The target is the PAN domain of the uncharacterized protein F52C9.5 from Caenorhabditis elegans.

Target sequence: CPSTFFSRHPQMILVGFAESVSDSPSFEHCFDTCLNSYQLFGFNCTSGMYYFEENQLNCILNSENRNTQRELFTEENTDIVDYFEVEC

Starting minibinder sequence: LSLEERIWEALLEIADEDDATLEPDDDVVQLTTLAPFGEGEITISALVFIRDGEADRLAVMVDDPPPNPEDVAEAFRSRVRSQLSAAGIEVLQ

Every structure and every effect on binding described here comes from computation rather than experiment.

## Step 1: V62W and E70I

The binder mutations V62W, in strand 4, and E70I, in helix 2, leave predicted binding about the same. Tryptophan keeps valine's packing on target F5 and its backbone hydrogen bonds with F6 and R8, while also reaching target S7 and E87. Isoleucine lies against F5, as glutamate did. Elsewhere the binder loses contacts with target E28 and R8, which may offset the added ones. The starting sequence remains the working design.

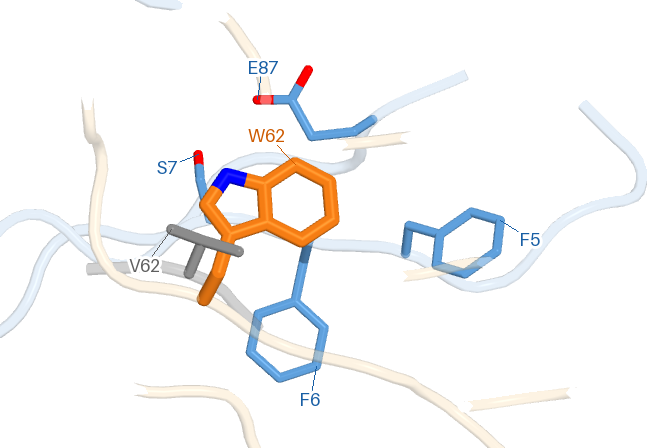
Binder mutation V62W, with the old side chain in gray, the new one in orange, and target F5, F6, S7 and E87 in blue. In every panel, a dashed line is a polar contact in that particular model; the description keeps to bonds found in a majority of the models.

## Step 2: V28T and P69Y

Combining V28T in strand 2 with the loop mutation P69Y gives a predicted loss. In the working design, binder V28 rests on target E28 and binder P69 on target F5. Threonine only grazes E28, and tyrosine, despite its size, makes just glancing contact with target F5 and E87. Looser packing at either site could be responsible, and neither mutation is kept.

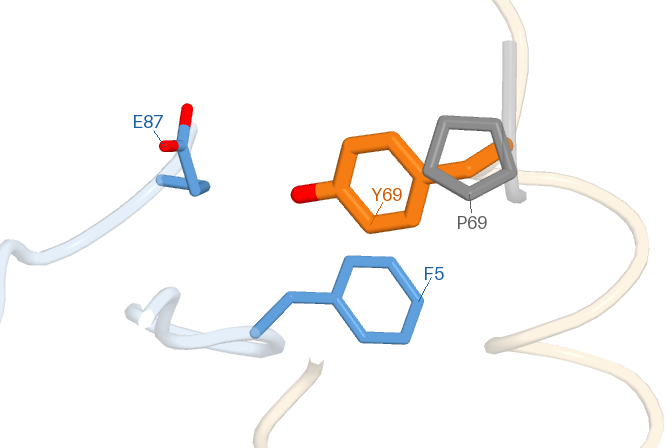
Binder mutation P69Y beside target F5 and E87.

## Step 3: A59V and P69L

A variant with A59V in strand 4 and P69L in the following loop scores below the working design. Valine meets the same target rings as alanine, F6 and F31, so its bulk brings no new partner. Leucine largely gives up proline's contact with target F5, and binder L47 parts from target E28. The cost may lie in this lost packing, though it cannot be assigned to one mutation. Both are dropped.

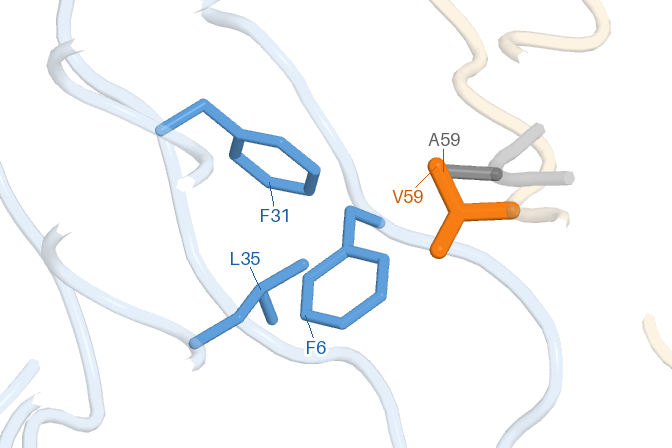
Binder mutation A59V with target F6, F31 and L35.

## Step 4: L47Y

The single mutation L47Y, in strand 3, is predicted to boost binding greatly. Leucine touches only E28 on the target helix, whereas tyrosine spans both E28 and F31. Nearby, binder F49 and R57 gain contacts with target L35, although hydrogen bonds from binder Q30 and S45 disappear. The broad aromatic ring probably covers the helix more fully, burying nonpolar surface on F31 that leucine does not reach. Y47 enters the working design.

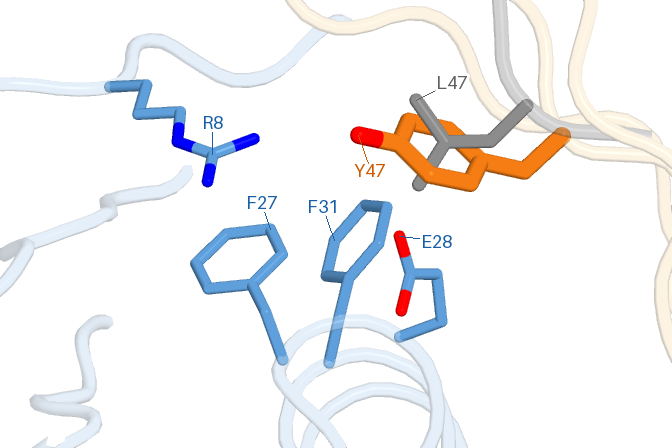
Binder mutation L47Y among target R8, F27, E28 and F31.

## Step 5: V28Y and V62L

Adding V28Y in strand 2 and V62L in strand 4 brings a slight predicted gain. Each new residue keeps its predecessor's partners: tyrosine lies on target E28, and leucine meets target F5 while preserving the backbone bonds to F6 and R8. Next to the tyrosine, binder D27 now packs against target H29 and hydrogen bonds to it, which may contribute to the improvement. The mutations are carried forward together, their separate effects unknown.

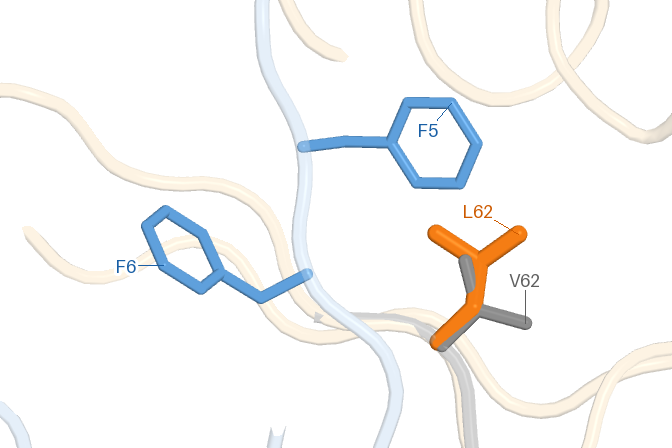
Binder mutation V62L next to target F5 and F6.

## Step 6: Q30R and M61R

With Q30R in strand 2 and M61R in strand 4, the binder scores far below the working design. Binder R30 forms a salt bridge with target E28, which glutamine scarcely reached. At position 61, however, methionine was nestled among target F6, S7, R8, F27, F31 and F84. Arginine retains only R8 and F27, and places its positive charge close to that of R8. Charge repulsion and lost packing in this largely aromatic pocket are the likely causes, although M61R is not tested alone. The pair is rejected.

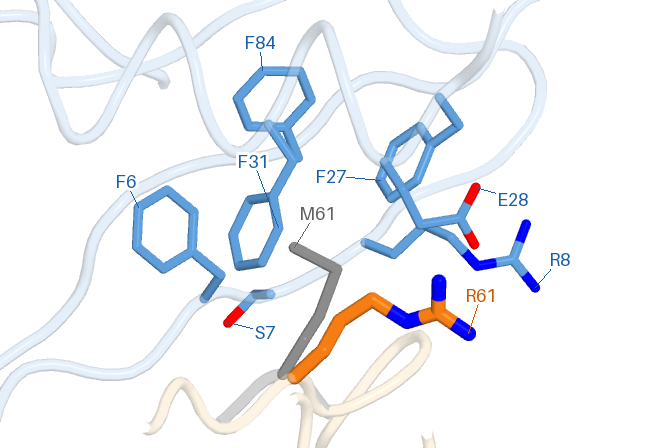
Binder mutation M61R with target F6, S7, R8, F27, E28, F31 and F84.

## Step 7: F49H and L62E

A large predicted loss follows from F49H in strand 3 together with L62E in strand 4. Phenylalanine covers target F31, D32 and L35, while the smaller, more polar histidine exchanges L35 for E28. Glutamate at binder position 62 maintains the backbone bonds but no longer packs against target F5. Both mutations thus remove a hydrophobic contact, suggesting that strand pairing needs the support of nonpolar side chains. The working design is unchanged.

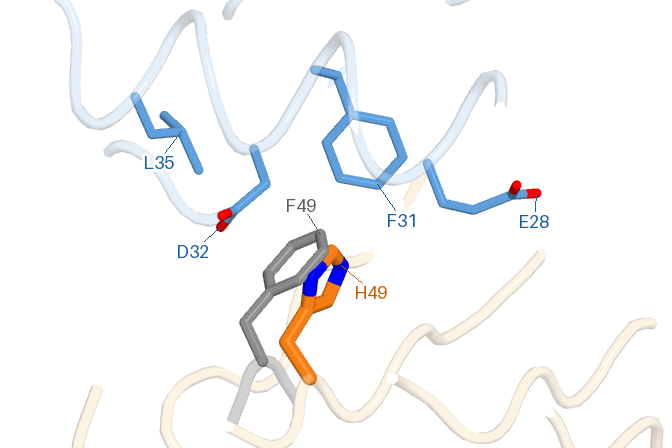
Binder mutation F49H beside target E28, F31, D32 and L35.

## Step 8: L62V, D64E, P67G and P69V

The strand 4 reversion L62V, joined by the loop mutations D64E, P67G and P69V, scores slightly above the working design. The valines at 62 and 69 both touch target F5, as did the residues they replace. Binder E64 keeps the backbone bond with target R8 but trades a hydrogen bond to H9 for packing on P10. Position 67 has no lasting target contact before or after. These modest shifts do not clearly explain the gain, though removing prolines may let the loop settle differently. All four mutations are retained.

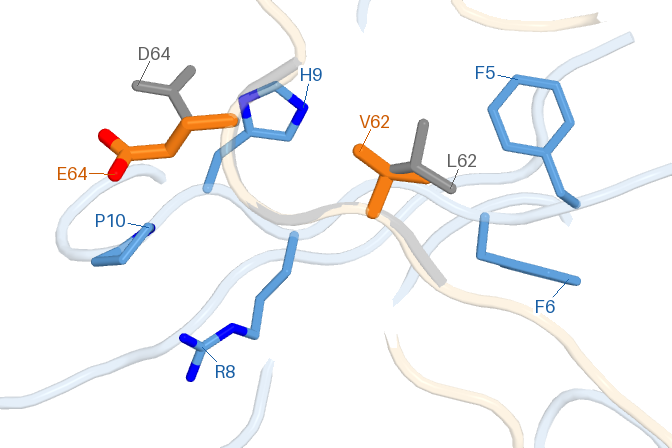
Binder mutations L62V and D64E with target F5, F6, R8, H9 and P10.

## Step 9: A73L

Predicted binding is essentially unchanged by A73L in helix 2. Leucine contacts target F5 just as alanine does, while binder V60 and E70 lose their hold on that ring. The larger side chain appears to redistribute the packing around F5 without adding to it. The working design keeps A73.

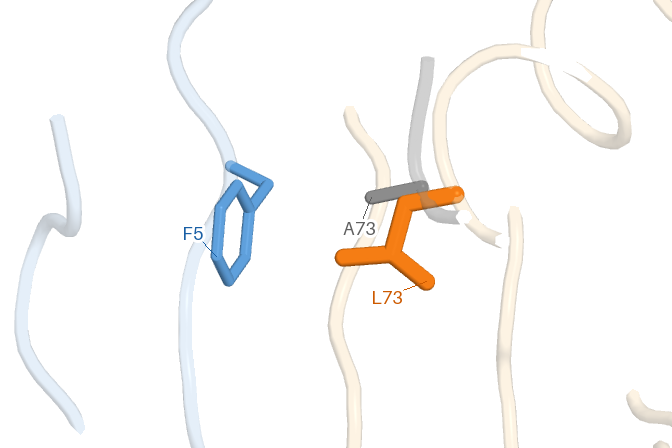
Binder mutation A73L next to target F5.

## Step 10: Y28H and A73I

Together, Y28H in strand 2 and A73I in helix 2 are predicted to diminish binding slightly. In the current working design, binder Y28 both rests on target E28 and hydrogen bonds to it. Histidine preserves only the packing, and the bond from binder D27 to target H29 also disappears. Isoleucine behaves much like leucine in step 9, touching target F5 as binder V60 and E70 let go. Since that exchange was neutral, the missing hydrogen bonds are the more plausible cause. Neither mutation is adopted.

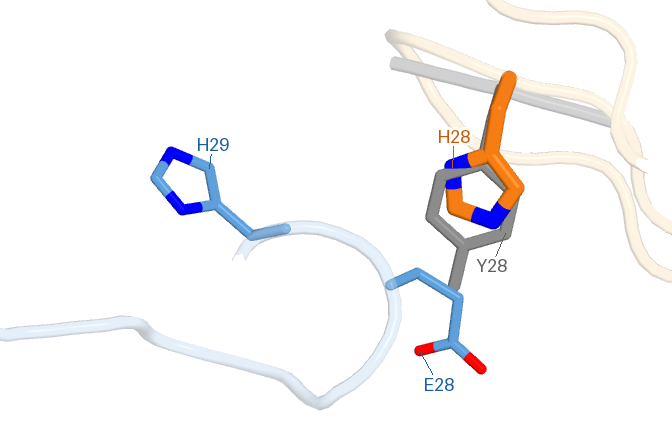
Binder mutation Y28H with target E28 and H29.

## Step 11: F49R

On its own, F49R in strand 3 produces a predicted loss. Arginine replaces the ring's packing across target F31, D32 and L35 with a salt bridge to D32. Meanwhile binder R51 loses its own bridge to that aspartate. The binder therefore seems to surrender hydrophobic contact merely to swap one ion pair for another, a reading consistent with step 7. F49 stays.

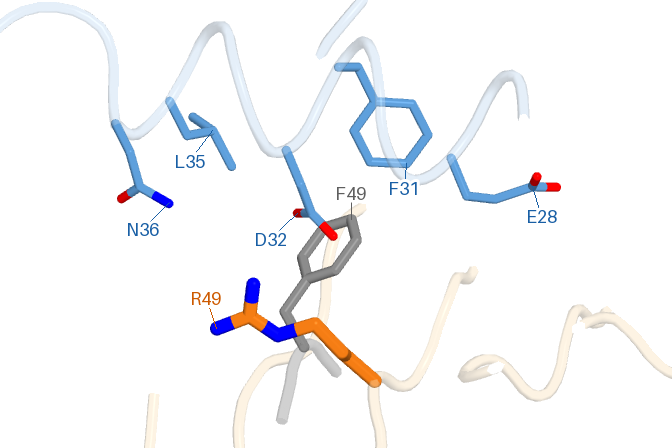
Binder mutation F49R alongside target E28, F31, D32, L35 and N36.

## Step 12: V62W, V69Q, E70F and E74Y

This step combines V62W in strand 4, V69Q in the loop, and E70F and E74Y in helix 2, and it scores below the working design. Tryptophan again extends to target S7 and E87. Binder F70 adds target E87 to the existing contacts with F5 and C88, and position 74 shifts from target S3 to F5. Glutamine, unlike V69, finds no stable partner. Losing the valine's packing or crowding F5 with large rings may outweigh the additions, but the contacts do not settle the matter. The whole set is discarded.

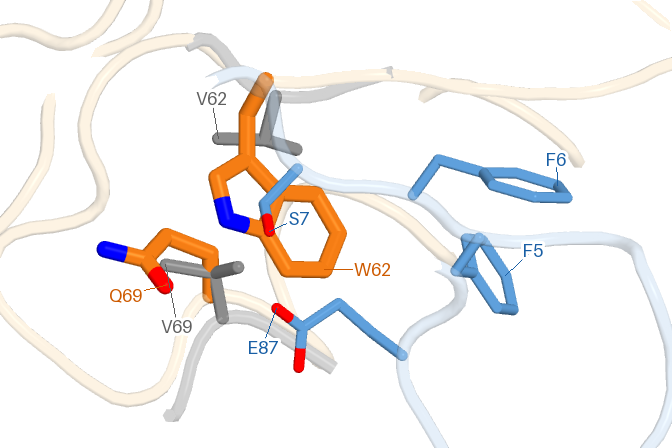
Binder mutations V62W and V69Q with target F5, F6, S7 and E87.

## Step 13: Q30R and D56N

Pairing Q30R in strand 2 with D56N in strand 4 is predicted to diminish binding. As in step 6, arginine turns a marginal contact with target E28 into a salt bridge, while asparagine gives up only a faint contact with target N36. These changes do not account for the result. An exposed salt bridge can fail to repay the cost of desolvating and ordering its partners, which may be the case here. The working design retains Q30 and D56.

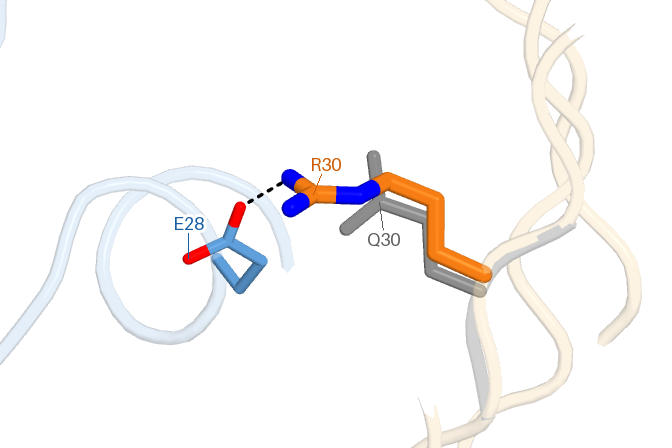
Binder mutation Q30R beside target E28.

## Step 14: R51K, M61F, P65D and P66E

Introducing R51K in strand 3, M61F in strand 4, and the loop mutations P65D and P66E leads to a large predicted loss. Lysine preserves the salt bridge with target D32. Aspartate replaces proline's packing on target S7 with a hydrogen bond, and position 66 still has no steady partner. Binder F61 touches target F6, R8, F27 and F31 but misses S7 and F84, and binder Y47 loses target F31. A rigid ring may fit this pocket less well than flexible methionine, although the other mutations could share the blame. None is kept.

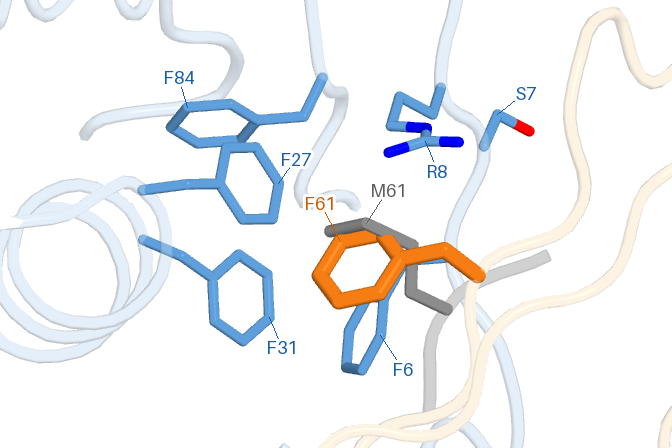
Binder mutation M61F among target F6, S7, R8, F27, F31 and F84.

## The resulting design and the target's preferences

The best design is the one from step 8, which scores far above the start and has a confidently predicted interface. It carries V28Y, L47Y, D64E, P67G and P69V.

Final sequence: LSLEERIWEALLEIADEDDATLEPDDDYVQLTTLAPFGEGEITISAYVFIRDGEADRLAVMVDEPPGNVEDVAEAFRSRVRSQLSAAGIEVLQ

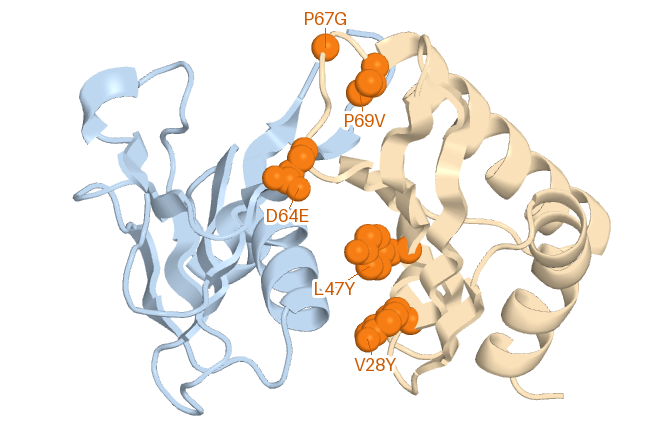
The final complex, with the target in pale blue, the binder in pale orange, and side chains that differ from the start as orange spheres.

The predictions favor a binder that pairs its backbone with the target strand at F6 and R8, through binder positions 60, 62 and 64, and lays aromatic side chains over the target helix. Tyrosine at binder position 47, reaching target E28 and F31, has the clearest support, followed by phenylalanine at 49, covering target F31 and L35. Methionine at 61 appears to suit the aromatic pocket between strand and helix, since variants containing arginine or phenylalanine there score far lower.

Around target F5, the favored designs use modest nonpolar residues: valine or leucine at binder position 62, valine or proline at 69, and alanine at 73. Further bulk in this region brings no predicted benefit. At the polar edge, the best design has hydrogen bonds from binder D27 and Y28 to target H29 and E28, respectively, and a salt bridge from binder R51 to target D32. The predictions argue against charged or polar replacements at binder positions 49, 61 and 62, and against giving up hydrophobic packing for a salt bridge.